Minibinder mutations against a bacterial 2'-5' RNA ligase family protein

The target is a bacterial 2'-5' RNA ligase family protein.

Target sequence: MKKITYADQTVHWEDWWHGYYYGAFYIFPPEAVMKEVDALRAQYDPKSAGFCRAHISLSEPLQRKITLADVDALRSDLGSIPPFEISYGPLRTHPPYPGVTYTIRPEEEFDTLRKVIHGNQLFQGVELKRSKIVPHMTIAEFITMEQTHKLFEKLKGEVTSGTFWCKEIVLAVPDNEMYFHPVLSIPLGTGS

Starting binder sequence: SFFHFPLSIYLDNEEDARQFLEAAVEVYGPDSEYVRKVLKAIRKKFGDDGMRSIYEAVMRKRR

Predicted starting complex, target first:
Amino acid sequence: MKKITYADQTVHWEDWWHGYYYGAFYIFPPEAVMKEVDALRAQYDPKSAGFCRAHISLSEPLQRKITLADVDALRSDLGSIPPFEISYGPLRTHPPYPGVTYTIRPEEEFDTLRKVIHGNQLFQGVELKRSKIVPHMTIAEFITMEQTHKLFEKLKGEVTSGTFWCKEIVLAVPDNEMYFHPVLSIPLGTGS
Amino acid sequence: SFFHFPLSIYLDNEEDARQFLEAAVEVYGPDSEYVRKVLKAIRKKFGDDGMRSIYEAVMRKRR
Repeated sequence: MKKITYADQTVHWEDWWHGYYYGAFYIFPPEAVMKEVDALRAQYDPKSAGFCRAHISLSEPLQRKITLADVDALRSDLGSIPPFEISYGPLRTHPPYPGVTYTIRPEEEFDTLRKVIHGNQLFQGVELKRSKIVPHMTIAEFITMEQTHKLFEKLKGEVTSGTFWCKEIVLAVPDNEMYFHPVLSIPLGTGS
Repeated sequence: SFFHFPLSIYLDNEEDARQFLEAAVEVYGPDSEYVRKVLKAIRKKFGDDGMRSIYEAVMRKRR
């Protein structure tokens, strides 16, 4: 396992940033999809684009540094989950919360993947808040409700829905500026 | 969303707070536990007078 570099200058961090110090697991779309969605993110929510590229959130934030033993356990447990096809779109909103996202399906495979991840020793004793959140890929979220409505109406006829294969999960860790970098990929089972 | 945000993210200024409270009232109703939680957060940030002003603006539109 490659050495993971963690942020070492965090005195300027906002209070809620600290909960993410050890990172979290994500699905990243393939480069073609990521480039398309990132263009929208940069245009309509540069603050969100300043945290991460286009992604689908999977896990709670880690409460400690991941170890080789944690990774080995995850590889073993994920070996029972075959790669699956994700559809993204249509766009939706999530009132009362501002933001425009792609709908992500299928929810059942996503929920199964999330349960396997959260069964790992990394998440022992952690409150599972994300299990109550539908899967989504965000275009914008640091906008107002008025901006949300206008953006949704503007984009709902313009953006492309599509599919891609989920073949791995990715640990991403924030740097000193709270930008998340992929640092470790763990494949799903038998899809290699 | 990418993060599990504190409510303060939605309350940068009085107009943002008004828009968020209006949406919360629409979804959950004015007497809901969630709206009470949002009002508490608004009061903490803007004081009693600020919260009253924001609340009145939202409820006036609902008449």

All structures and outcomes described here are computed predictions, not measurements, and real binding may differ.

1. S1->H leaves predicted affinity about the same. In the binder's N-terminal loop, both serine and histidine hydrogen bond through their backbone to target R130 and H136, which may explain why the swap is tolerated. Histidine adds a hydrogen bond to target E141 without evident benefit. The starting design remains the parent, the design on which the next candidate is built.

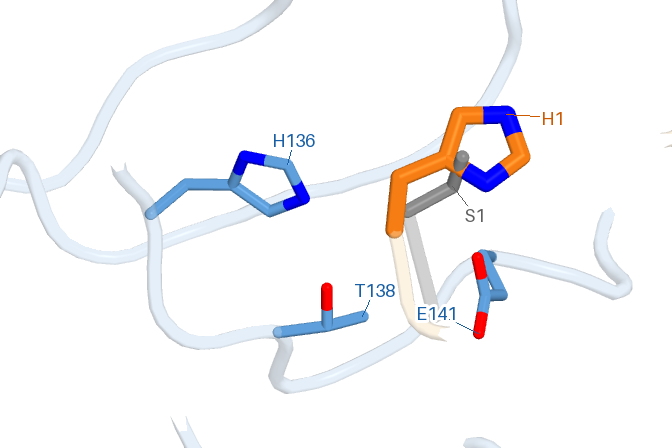
S1->H beside target H136, T138 and E141, with the old side chain gray, the new one orange and target residues blue. Each close-up shows one of several predicted models, with close polar atoms joined by dashes; the text follows the consensus of the predictions, so the two can differ.

2. With Q19->K and Y28->W, both in helix 1, the candidate is predicted to bind far more weakly. In the parent, Q19 hydrogen bonds to target T144 and the backbone of M145 and E146, while binder Y28 rests on target P96. Lysine cannot both donate and accept hydrogen bonds as glutamine does, but the candidate has no reliable placement and either mutation could be responsible. Neither is kept.

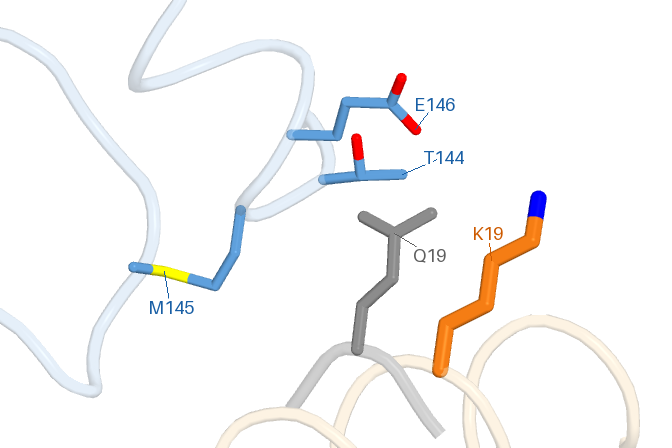
Q19->K beside target T144, M145 and E146.

3. Combining I9->L and E15->R is expected to reduce affinity. Arginine turns a like-charge pairing with target E146 into a salt bridge. Leucine, however, keeps contact with target W16 while losing F142. Nearby, binder S1 loses its backbone hydrogen bond to target H136, and binder F2 leaves target Y26 and C52. These loop losses may outweigh the better charge match, and the parent stays.

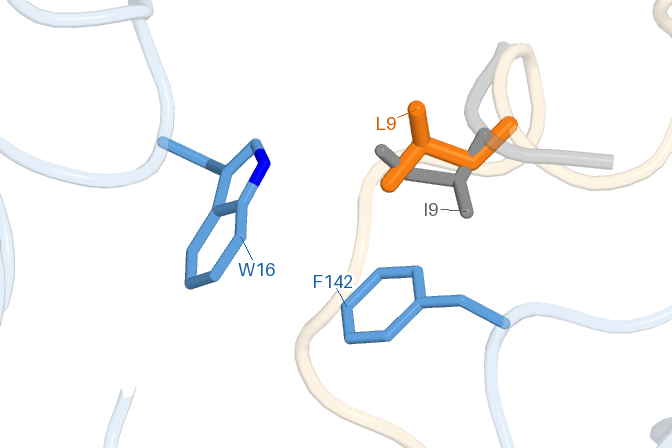
I9->L beside target W16 and F142.

4. When Q19->N is paired with A24->L, predicted affinity falls sharply. Asparagine retains the amide but may be too short to reach target T144 through E146, and leucine may crowd target P96 where alanine fits. The modelled complex is too uncertain to confirm either idea, and both mutations are dropped.

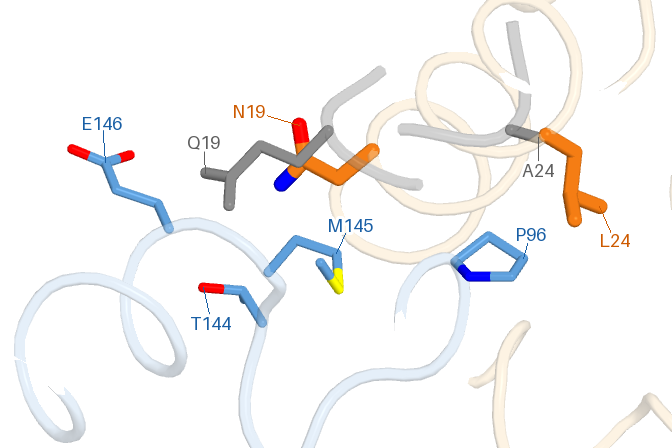
Q19->N and A24->L beside target P96, T144, M145 and E146.

5. The candidate carrying F5->Y and Y34->F is predicted to bind more tightly. In the loop, Y5 preserves the ring's packing against target W16, E141 and F142 and adds a hydrogen bond to E141, whose carboxylate suits a hydroxyl partner. In helix 2, F34 trades a hydrogen bond to target Y97 for packing against P96 and Y97. Either change could supply the gain, and both enter the new parent.

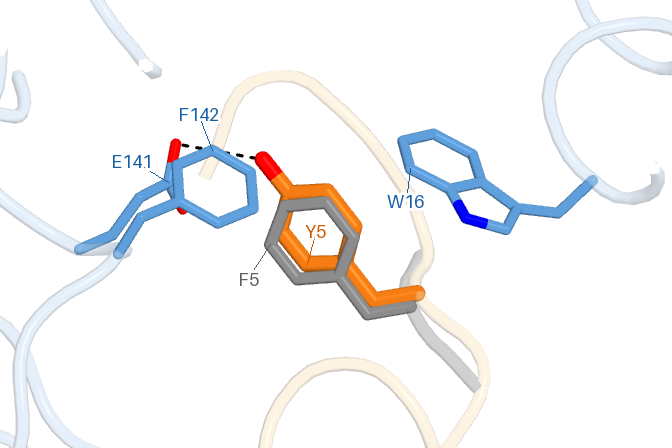
F5->Y beside target W16, E141 and F142.

6. H4->G is expected to enhance affinity. Histidine lies against target K129 and makes a backbone hydrogen bond to target Y20, whereas glycine only grazes Y20. Its neighbours gain contacts, binder F2 with target I133 and binder F3 with target T101, so glycine's backbone freedom may let these rings settle better. G4 is carried forward.

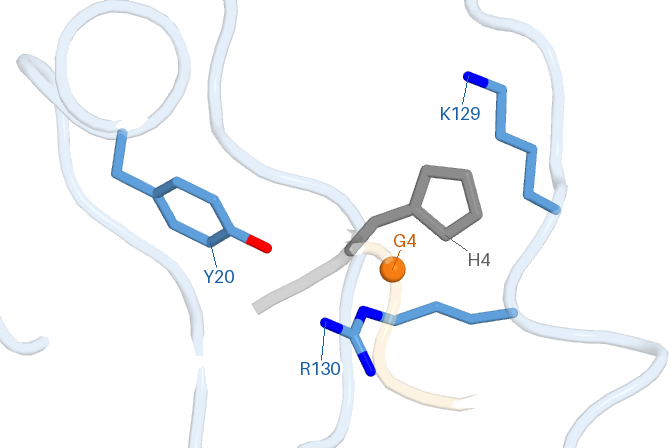
H4->G beside target Y20, K129 and R130.

7. With F3->N and A24->Y, predicted affinity falls. Asparagine replaces ring packing against target T101 and H136 with hydrogen bonds to H136, E141 and, through its backbone, R130. Where alanine only brushes target P96, tyrosine contacts P96 and Y97 and hydrogen bonds to Y97. Meanwhile binder F20 loses target P96, and binder F34 loses both P96 and Y97. The new polar contacts apparently do not repay the lost packing, so the parent is retained.

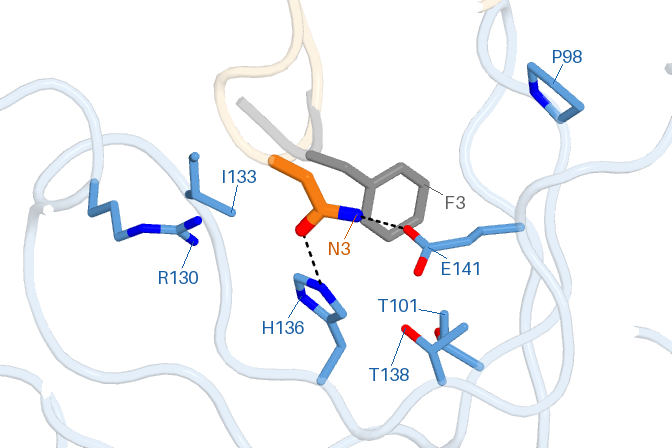
F3->N among target residues including T101, R130, H136 and E141.

8. F2->L together with F20->Y is expected to reduce affinity greatly. The parent's F2 now sits among target H94, Y97, I133, V134 and H136, a different site from its starting one, and its F20 covers target P96, Y97 and P98. Leucine may fill the first site poorly, or a hydroxyl may not fit the second. No dependable bound structure emerges to distinguish these, and the candidate is discarded.

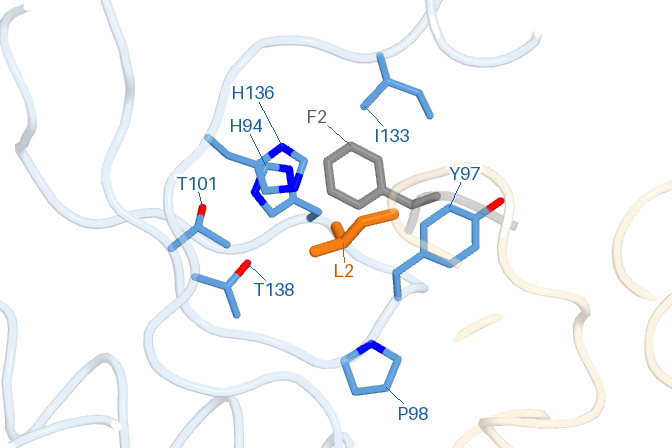
F2->L among target residues including H94, Y97, I133 and H136.

9. Q19->H and V27->M give a candidate predicted to bind much more weakly. Its position on the target is uncertain. A rigid imidazole may fail to reproduce glutamine's hydrogen bonds to target T144 through E146, and methionine may fit target P95 and P96 less well than compact valine. The parent is unchanged.

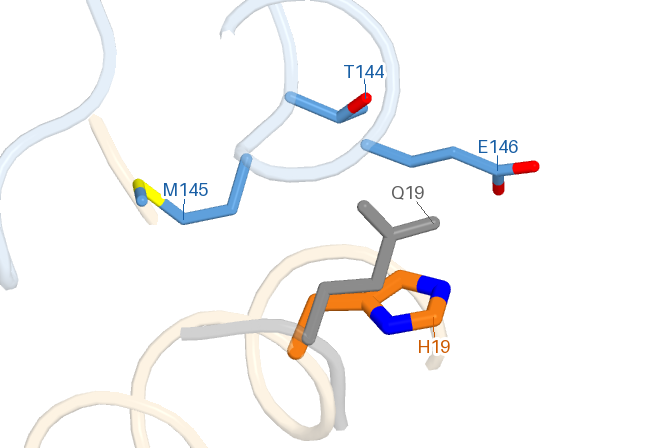
Q19->H beside target T144, M145 and E146.

10. After F20->E and V27->L, predicted affinity falls steeply. The parent's F20 and V27 together cover the target loop from P95 to P98. Glutamate would put a charge against proline and tyrosine rings, and leucine alters the shape that meets P95 and P96. Both explanations are inferences, since the candidate cannot be placed reliably, and neither mutation is kept.

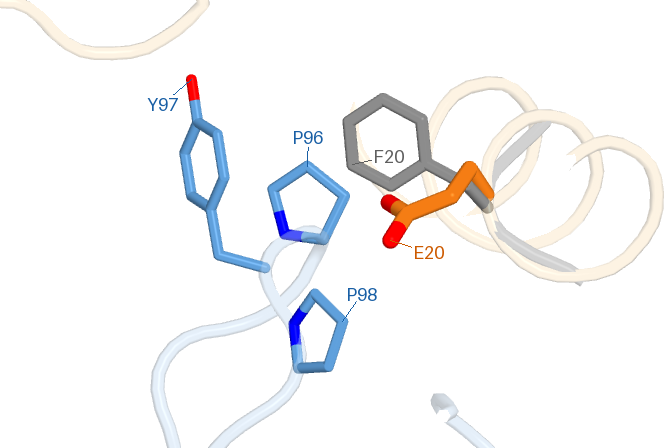
F20->E, with the candidate overlaid on the parent's pose, beside target P96, Y97 and P98.

11. With F2->Y and I9->V, predicted affinity rises. Tyrosine keeps the ring against target H94, Y97, I133 and V134, gives up H136 and gains a hydrogen bond to H94. Valine, beta-branched like isoleucine, touches target W16 as well as F142, whereas the parent's I9 by now reaches only F142. Either mutation or both may contribute, and this candidate becomes the parent.

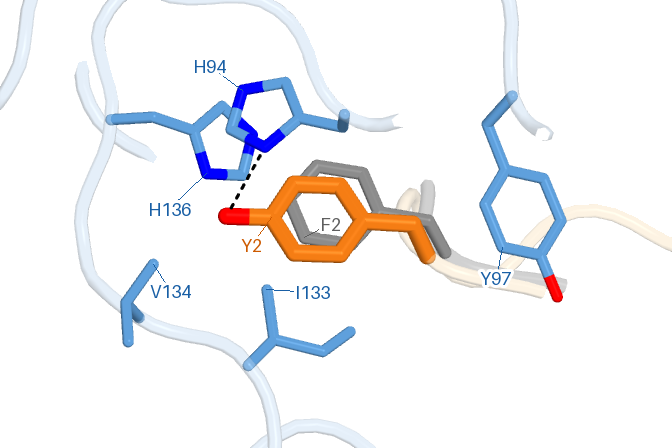
F2->Y among target H94, Y97, I133, V134 and H136.

12. The candidate with D12->E and S53->A is predicted to bind about as tightly as the parent. Neither original residue has a lasting target contact. The longer glutamate reaches from the loop to form a salt bridge with target K47, while position 53 in helix 3 still makes no steady contact. The bridge may be too exposed to water to add much, and the mutations are not adopted.

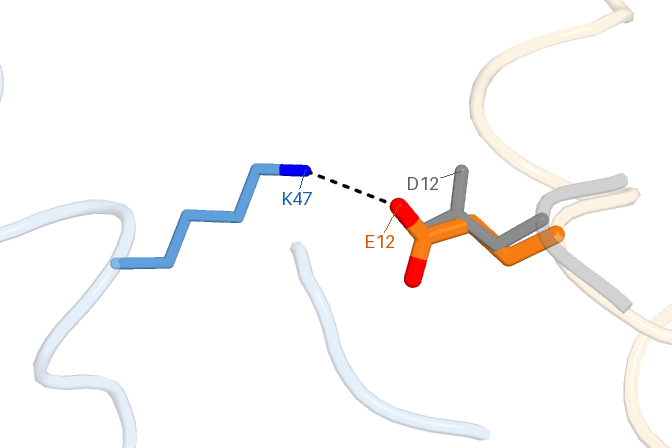
D12->E beside target K47.

13. Pairing F3->L with V27->S is expected to reduce affinity substantially. Leucine contacts target I133 in place of T101 and H136, and serine only skims target P95 and P96, which valine packs against. Poorer nonpolar fit at either site could account for the result. The parent stays.

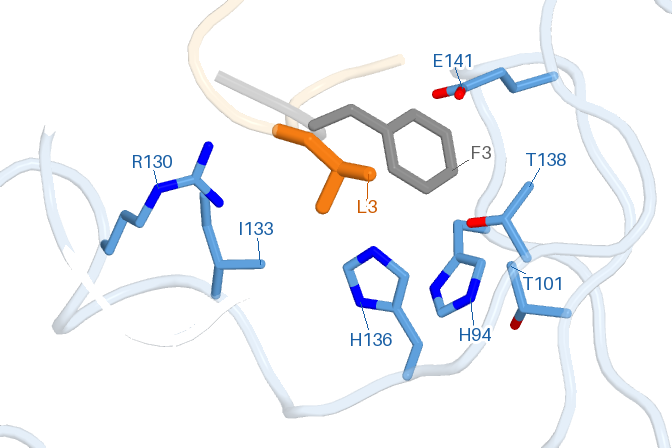
F3->L among target residues including T101, I133 and H136.

14. E15->D and A24->S leave predicted affinity essentially unchanged. Neither acid at binder position 15 holds a steady target contact, and serine at 24, like alanine, just brushes target P96. These modest changes at the margin of the interface seem tolerated, but they are not carried forward.

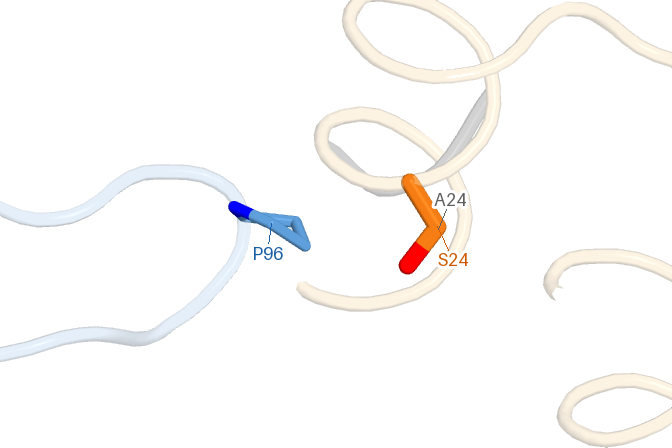
A24->S beside target P96.

15. With F3->Q and V27->M, the binder is predicted to bind far more weakly. Glutamine exchanges target T101 and H136 for I133, as leucine does, and methionine keeps target P95 but loses P96. Binder Y2 regains target H136, evidently without compensating. The shapes of F3 and V27 appear to matter, though their effects are not separated, and both are retained.

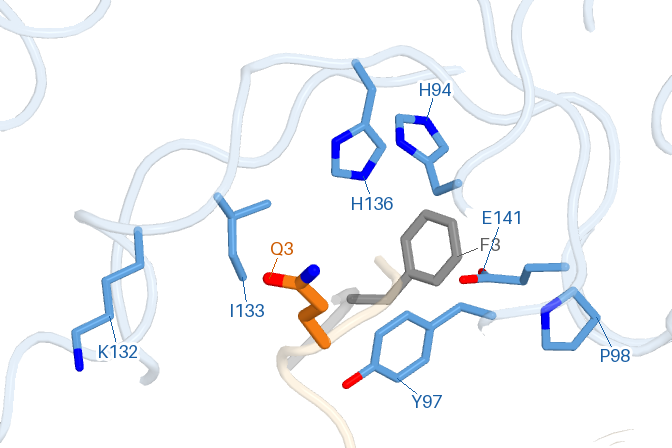
F3->Q among target residues including H94, I133, H136 and E141.

The best design is candidate 11, which carries F2->Y, H4->G, F5->Y, I9->V and Y34->F. It is predicted to bind far more tightly than the starting design, and its interface is modelled with confidence.

Final binder sequence: SYFGYPLSVYLDNEEDARQFLEAAVEVYGPDSEFVRKVLKAIRKKFGDDGMRSIYEAVMRKRR

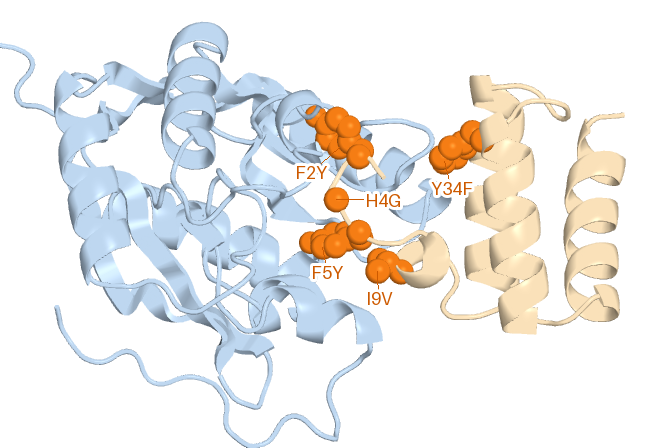
The whole final complex, with the target pale blue, the binder pale orange and side chains that differ from the start as orange spheres.

The predictions favor an aromatic N-terminal loop on the binder. Tyrosines at 2 and 5 combine ring packing with hydrogen bonds to target H94 and E141 respectively, and phenylalanine at 3 lies against target T101 and H136. Glycine at 4, the only gain isolated to one mutation, probably helps these rings fit. Binder P6 and V9 meet target W16, V9 also meets F142, and binder Y10 covers target Y97 and P98.

In the helices, the predictions favor a largely nonpolar face against target P95 through P98, built from rings at 20, 28 and 34, alanine at 23 and valine at 27, with a small residue at 24. Glutamine at 19 supplies the hydrogen bonds to target T144 through E146. Replacing binder F3, Q19, F20 or V27 is best avoided, since every such candidate has lower predicted affinity, although each also carries a second mutation. Added salt bridges show no clear benefit, and new hydrogen bonds accompany predicted gains only where ring packing is largely preserved.